The target is thioredoxin from Bacillota.

Target sequence: MVALTKDNFEQEVISTNGLIMVDFWNEKCEPCKALMPKVHELAEKYQGKVKFCTLDTKGNRRLAMAQKVLGLPTIQFYQNGEVVAELSNEIAIEDVESKLIELT

Starting minibinder sequence: MERAEKERLLRLLKQQYKFLEDDIDDYNADPGASSPDVERFFNENIIPKFKKTKEEIEELIKELQ

Modelled complex:
């Protein structure tokens, strides 16, 4: 998965075509850390169909604010530089895969 | 709502509160670093959510007594 920062977000997400999933997290978010291994498994399953990215909000809080992230965990789905879907708060991995199926 | 569910919700609200507190601290530490869109999101979403989350925590603590 691609680690996003304020320095690469435009290139990796906004200026890149196709379906991109961004997993917003940080080390203080226990539900985020519990979800991450399951997201990694989905990233392997959808390899080549979806670009999977992560964004650690520690050190990138203003970037997360610019994407209108209000809390963690949050997963955003980008298509052609625009957010087309979002999951937040209590996220089950089944909800993530259901969204991937809908968008692919 | 079962007591166990209220305790879980309280833990989630405290995590949300801490996330928003850290956002507020970061926003205030670098005056003028924010775009107009980020400033609007901060004032219209982050601040109200922070206040509401605090109220929800206080209410839930009373319910658990």
């Amino acid at each position: 998965m691609v680690a996003l920062t304020k320095d690469n977000f435009e290139q990796e997400v906004i200026s890149t075509n196709g379906l991109i999933m961004v997993d917003f997290w940080n080390e203080k978010c226990e539900p985020c850390k519990a979800l991450m291994p399951k997201v990694h498994e989905l990233a392997e399953k959808y390899q080549g169909k979806v670009k999977f990215c992560t964004l650690d909000t520690k050190g990138n809080r203003r970037l997360a604010m610019a994407q209108k992230v209000l809390g963690l965990p949050t997963i955003q789905f980008y298509q052609n530089g625009e957010v087309v879907a979002e999951l937040s708060n209590e996220i089950a991995i089944e909800d993530v895969e259901s969204k991937l199926i809908e968008l692919t | 709502m079962e007591r166990a569910e209220k305790e879980r919700l309280l833990r989630l609200l405290k995590q949300q509160y801490k996330f928003l507190e850290d956002d507020i601290d970061d926003y205030n530490a670098d005056p003028g670093a924010s775009s107009p869109d980020v400033e609007r999101f901060f004032n219209e979403n982050i601040i109200p959510k922070f206040k509401k989350t605090k109220e929800e925590i206080e209410e839930l603590i009373k319910e658990l007594q």

Every structure and outcome here is a computed view of the interface, not a laboratory measurement.

The first trial makes Ser34Ala in the binder's loop, which appears to compromise predicted binding severely. Ser34 hydrogen-bonds to target Arg62; alanine lacks the hydroxyl, and the variant cannot be placed reliably on the target. This design may depend on that bond to steady its loop. The starting sequence remains the parent, the best design so far, on which each trial builds.

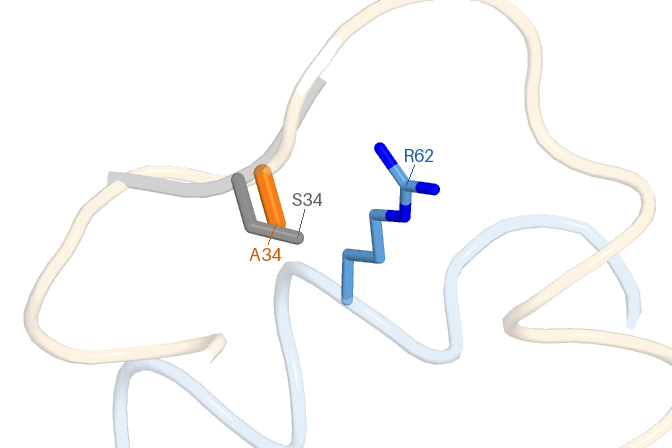
Ser34Ala beside target Arg62, with the old side chain gray, the new one orange and the target residue blue. Here and below, any dashes link polar atoms that lie close in one sampled model; only those that persist from model to model count as bonds in the text.

For Ala33Pro, the prediction is that binding deteriorates. Ala33, also in the loop, rests against target Arg62. Proline restricts the backbone and may distort this approach, although the variant's own contacts are uncertain.

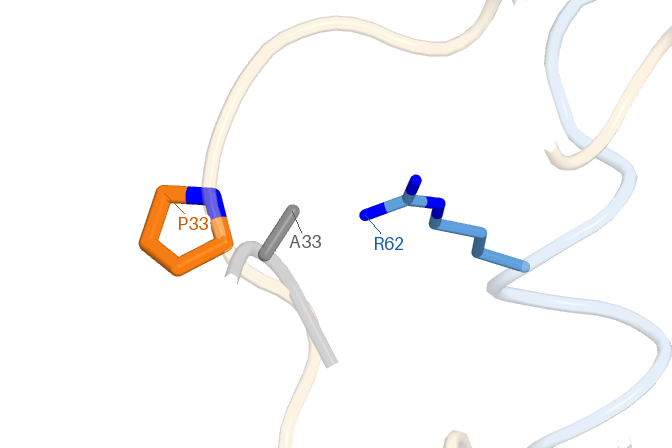
Ala33Pro near target Arg62.

With Leu12Met, Ala33Gly and Asn45Gly, the binder is expected to hold the target far more loosely. In the parent, Leu12 of the first helix meets target Glu90, Ala33 meets Arg62, and Asn45 of the second helix grazes Leu70. No dependable complex emerges. Two new glycines could loosen the fold, but the mutations' effects cannot be separated.

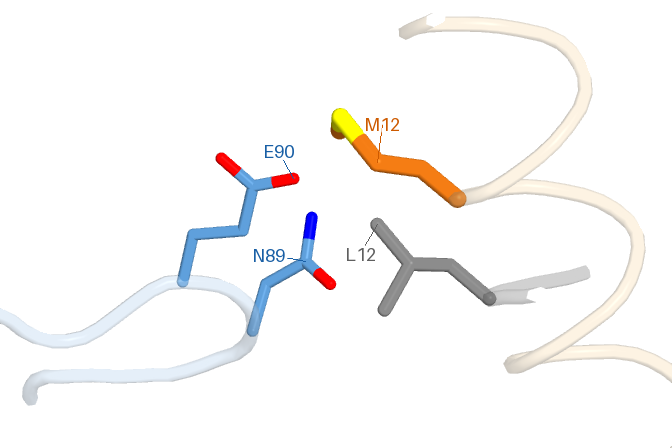
Leu12Met with target Asn89 and Glu90.

Introducing Gln16Met and Ala33Asp greatly decreases computed affinity. Gln16, in the first helix, hydrogen-bonds to the backbone of target Leu70, a role methionine cannot fill. Aspartate might be expected to attract target Arg62, yet the double mutant finds no clear binding position. Either change could be responsible.

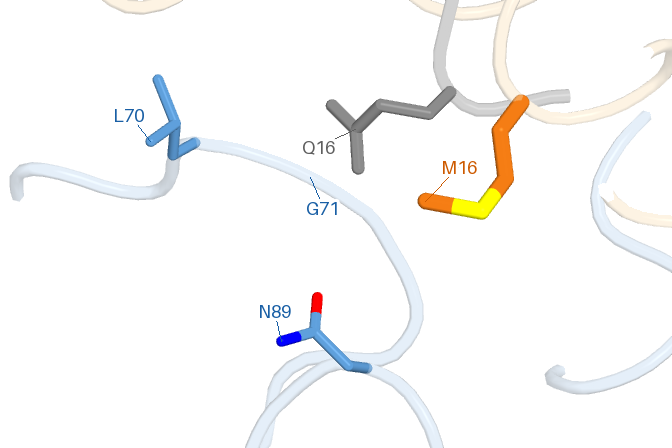
Gln16Met, overlaid on the parent's pose, with target Leu70, Gly71 and Asn89.

In the model, Phe19Leu, Asp23Trp and Asp26Trp together appear to weaken binding sharply. All lie in the first helix: Phe19 covers target Leu70, Gly71 and Leu72, Asp23 forms a salt bridge with Arg61, and Asp26 touches Arg61 and Arg62. The new arrangement is unresolved, but losing the phenyl ring and accommodating two bulky indoles are both plausible costs.

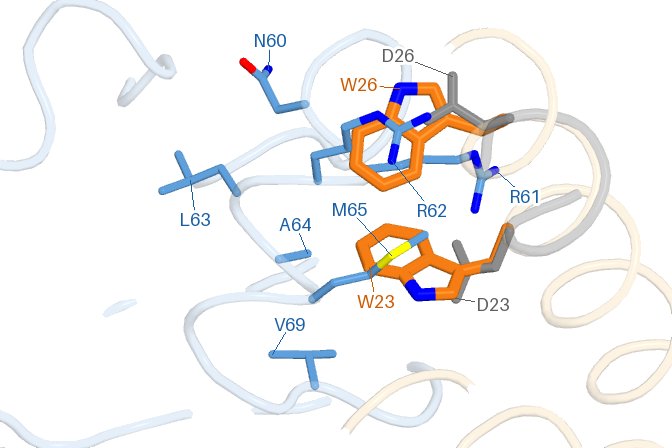
Asp23Trp and Asp26Trp, overlaid on the parent's pose, near target Arg61, Arg62 and Met65.

The forecast for Gln16Asn with Phe19Gln is that binding falls steeply. Both parent residues engage the target loop around Leu70, and the variant has no trustworthy placement. The shorter asparagine may not reach the target backbone, while glutamine replaces a broad aromatic face with a flexible polar group.

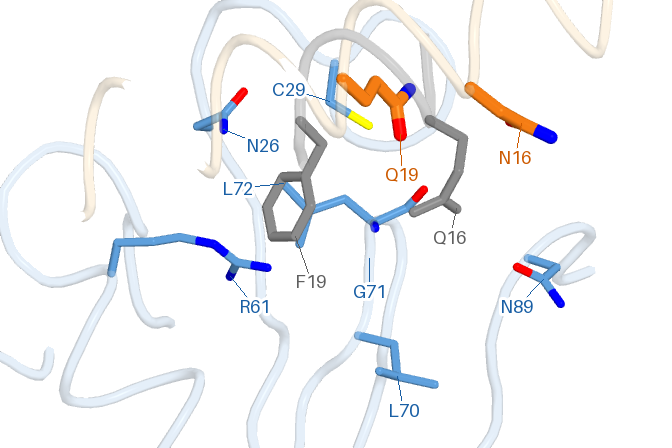
Gln16Asn and Phe19Gln by target Leu70, Gly71 and Leu72.

Carrying Asp23Tyr alone, the design is predicted to bind much more weakly. Asp23 pairs with target Arg61 and lies against Met65. Tyrosine removes the charge and adds a large, rigid ring that may not fit here, though no reliable structure confirms the crowding.

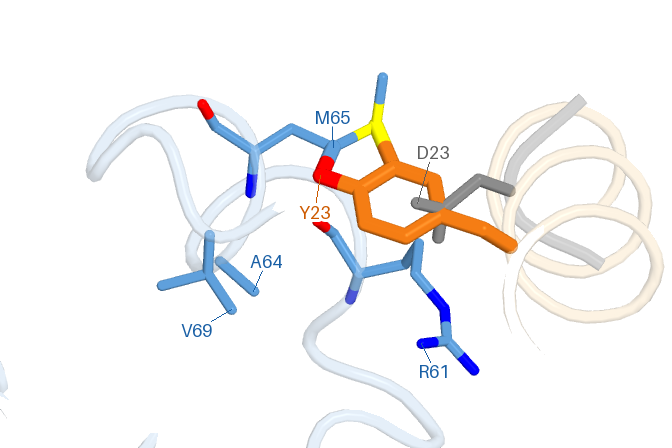
Asp23Tyr among target Arg61, Ala64, Met65 and Val69.

Making Asp26Tyr and Ser34Trp lowers modelled affinity by a wide margin. Asp26 leans on target Arg61 and shares a backbone hydrogen bond with Arg62, which is also Ser34's partner. The new contacts are undetermined; large aromatics probably suit these arginines less well than the small residues they replace.

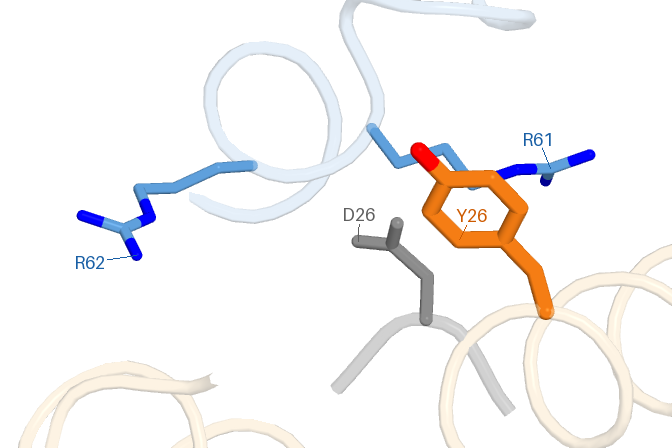
Asp26Tyr facing target Arg61 and Arg62.

By prediction, Asp26Ala with Phe41Trp appears to impair binding. Phe41, in the second helix, nestles against target Met65, Lys68, Val69 and Leu70. Tryptophan may overfill that site, while alanine removes a negative charge beside the target's arginines. Without a convincing complex, neither explanation can be preferred.

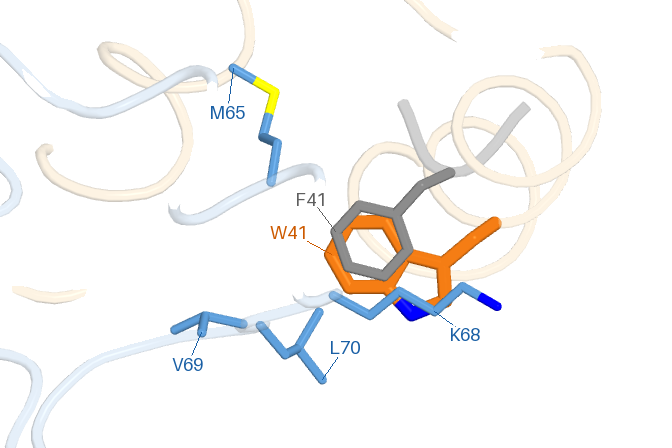
Phe41Trp with target Met65, Lys68, Val69 and Leu70.

For Val38Ile with Phe41Trp, computed binding declines. Val38, a turn from Phe41, touches target Met65 and Ala66. Both replacements add hydrophobic bulk, and the variant's position is uncertain. The recurrence of Phe41Trp casts suspicion on the larger ring without isolating it. The parent is still the starting design.

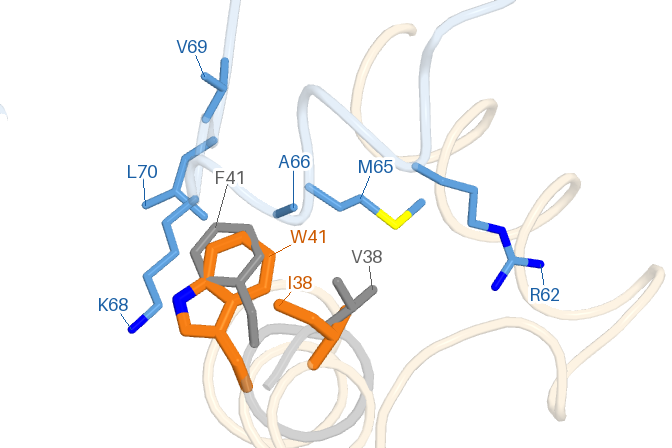
Val38Ile and Phe41Trp near target Met65, Ala66, Val69 and Leu70.

With Asp23Leu, the binder is predicted to grip the target more tightly, and it becomes the parent. Leucine gives up the salt bridge to target Arg61 but fits against both Arg61 and Met65. Nearby, binder Phe19 reaches target Val69, Leu20 reaches Leu70, and Asp26 takes over from Asp22 in a salt bridge with Arg61. Asp26 loses its backbone hydrogen bond to Arg62, and binder Lys18 no longer sits close to the like-charged target Lys28.

Position 23 evidently needs no charge. The contrast with tyrosine suggests that a moderately sized side chain best matches the methionine and the arginine's hydrocarbon stem.

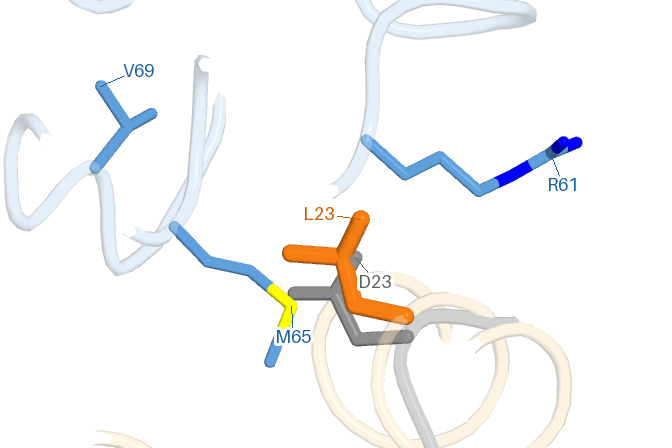
Asp23Leu with target Arg61, Met65 and Val69.

Introducing Glu55Ala leaves predicted affinity about the same. Neither residue makes a lasting target contact from this site in the second helix, which probably explains the indifference. The mutation is not kept.

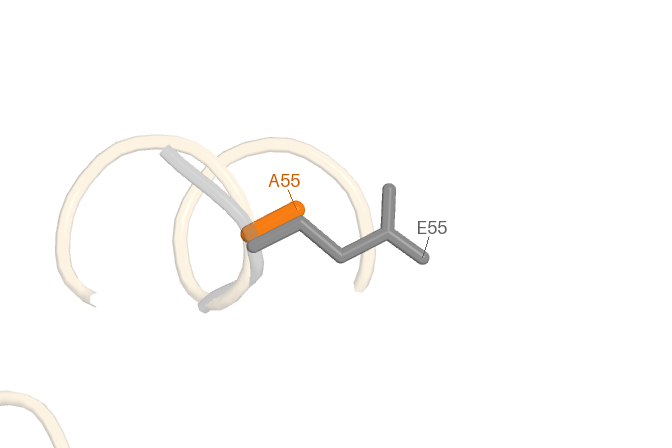
Glu55Ala, with no target residue near enough to draw.

According to the model, Phe50Ala appears to damage binding badly. In the current parent, this second-helix ring contacts target Met65, Lys68, Val69 and Leu70; with alanine, no credible complex is found. Removing the ring probably leaves a hydrophobic gap and may also disturb packing between the binder's helices.

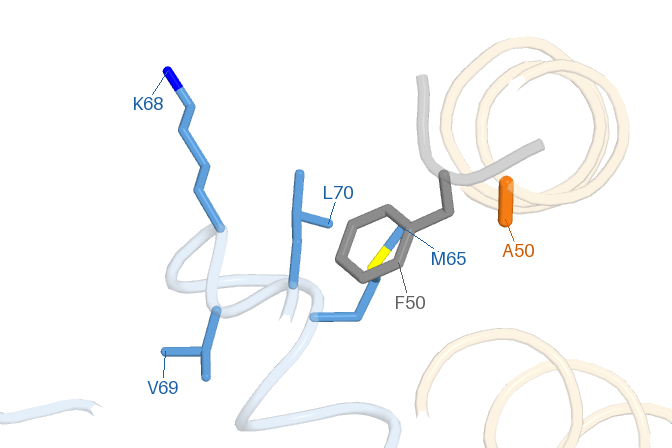
Phe50Ala by target Met65, Lys68, Val69 and Leu70.

For Lys14Leu with Leu23Asn, the expectation is that binding improves, and both are carried forward. Position 14, in the first helix, has no persistent target contact before or after, while Asn23 touches target Arg61 and Met65 as leucine did. The binder shifts, however: its Gln15 now meets target Cys29 and hydrogen-bonds to the backbone of Leu72. The salt bridge to Arg61 returns from Asp26 to Asp22, Phe19 leaves target Val69, and Leu20 leaves Leu70. The new Gln15 anchor may outweigh those losses, but neither mutation can be credited alone.

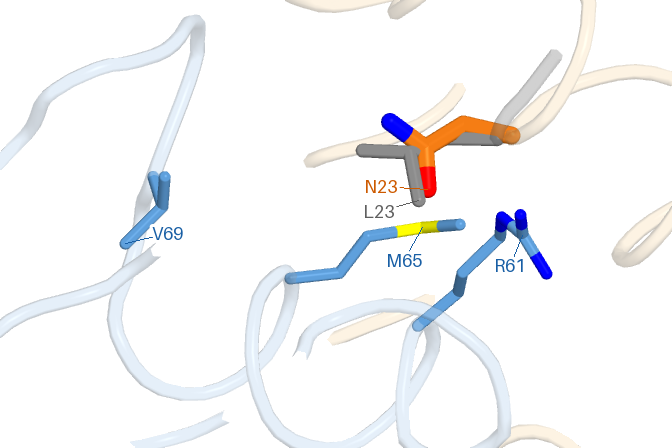
Leu23Asn with target Arg61, Met65 and Val69.

Bearing Leu12Met, Ser34Ala and Glu39Ser, the design binds more tightly in the prediction and becomes the parent. Met12 preserves the contact with target Glu90, Ala34 only brushes Arg62, and position 39 in the second helix stays clear of steady contact. Binder Asp26 gains a salt bridge with Arg62. This may compensate for the serine's hydrogen bond, which would explain why a mutation so costly in the starting design is tolerated here. Which change drives the gain is unknown.

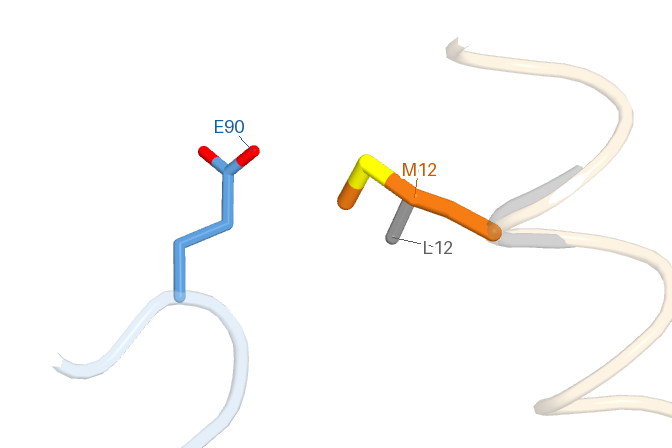
Leu12Met beside target Glu90.

Introducing Phe19Asn and Asp22Gln decreases expected affinity, so the parent stands. Asn19 still touches target Leu72 but abandons Leu70 and Gly71, and Gln22, a turn further along, forfeits salt bridges to Lys28 and Arg61. Both new residues, along with Asn23, hydrogen-bond to Arg61. Yet binder Gln15 and Gln16 lose their bonds to the target backbone, and Gln15 leaves Cys29. Extra polar contacts to one flexible arginine seem a poor exchange.

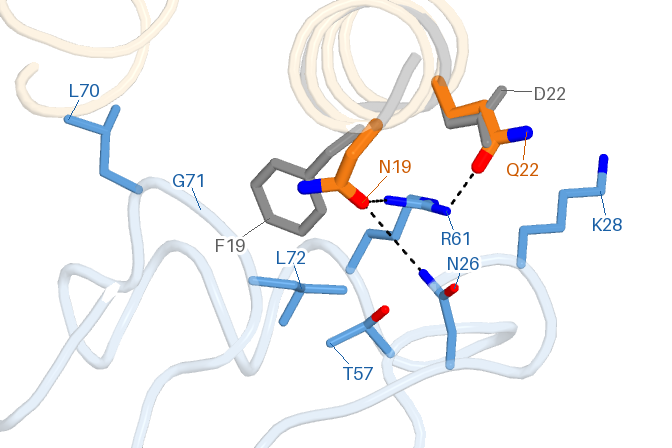
Phe19Asn and Asp22Gln with target Lys28, Arg61, Leu70, Gly71 and Leu72.

The best design overall carries Leu12Met, Lys14Leu, Asp23Asn, Ser34Ala and Glu39Ser. Its interface is confidently modelled, and its predicted binding is far better than that of the start.

Final sequence: MERAEKERLLRMLLQQYKFLEDNIDDYNADPGAASPDVSRFFNENIIPKFKKTKEEIEELIKELQ

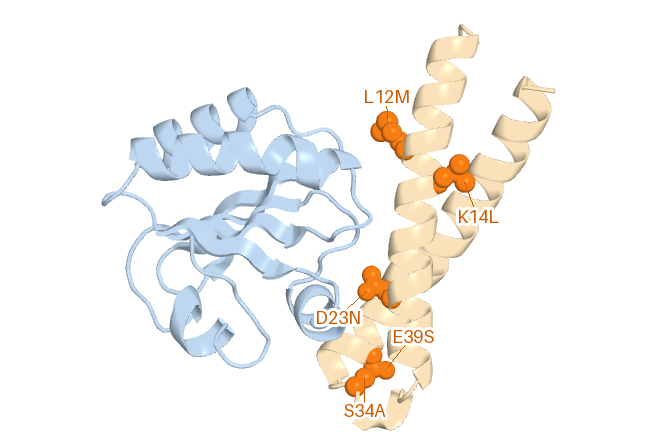
The final complex, with the target pale blue, the binder pale orange and side chains that differ from the start as orange spheres.

The predictions favor a binder that covers the target's Met65 to Leu72 stretch with hydrophobic side chains: phenylalanine at binder positions 19 and 41, and valine at 38. Phe50 is also worth keeping, although it is not among the final design's steady contacts. Glutamines at 15 and 16 supply hydrogen bonds to the backbone of target Leu72 and Leu70.

Around this center, they favor complementary charges, with binder Asp22 against target Lys28 and Arg61, Asp26 against Arg62, and Arg8 against Glu90. Position 23 does best with a medium-sized, uncharged residue such as leucine or asparagine.

They disfavor tyrosine at 23, proline at 33 and alanine at 50. Less certainly, because the mutations come in combinations, they discourage large aromatics at 26, tryptophan at 41, and replacing Gln16 or Phe19. Ser34 seems dispensable only in some backgrounds, perhaps those in which target Arg62 finds another side-chain partner.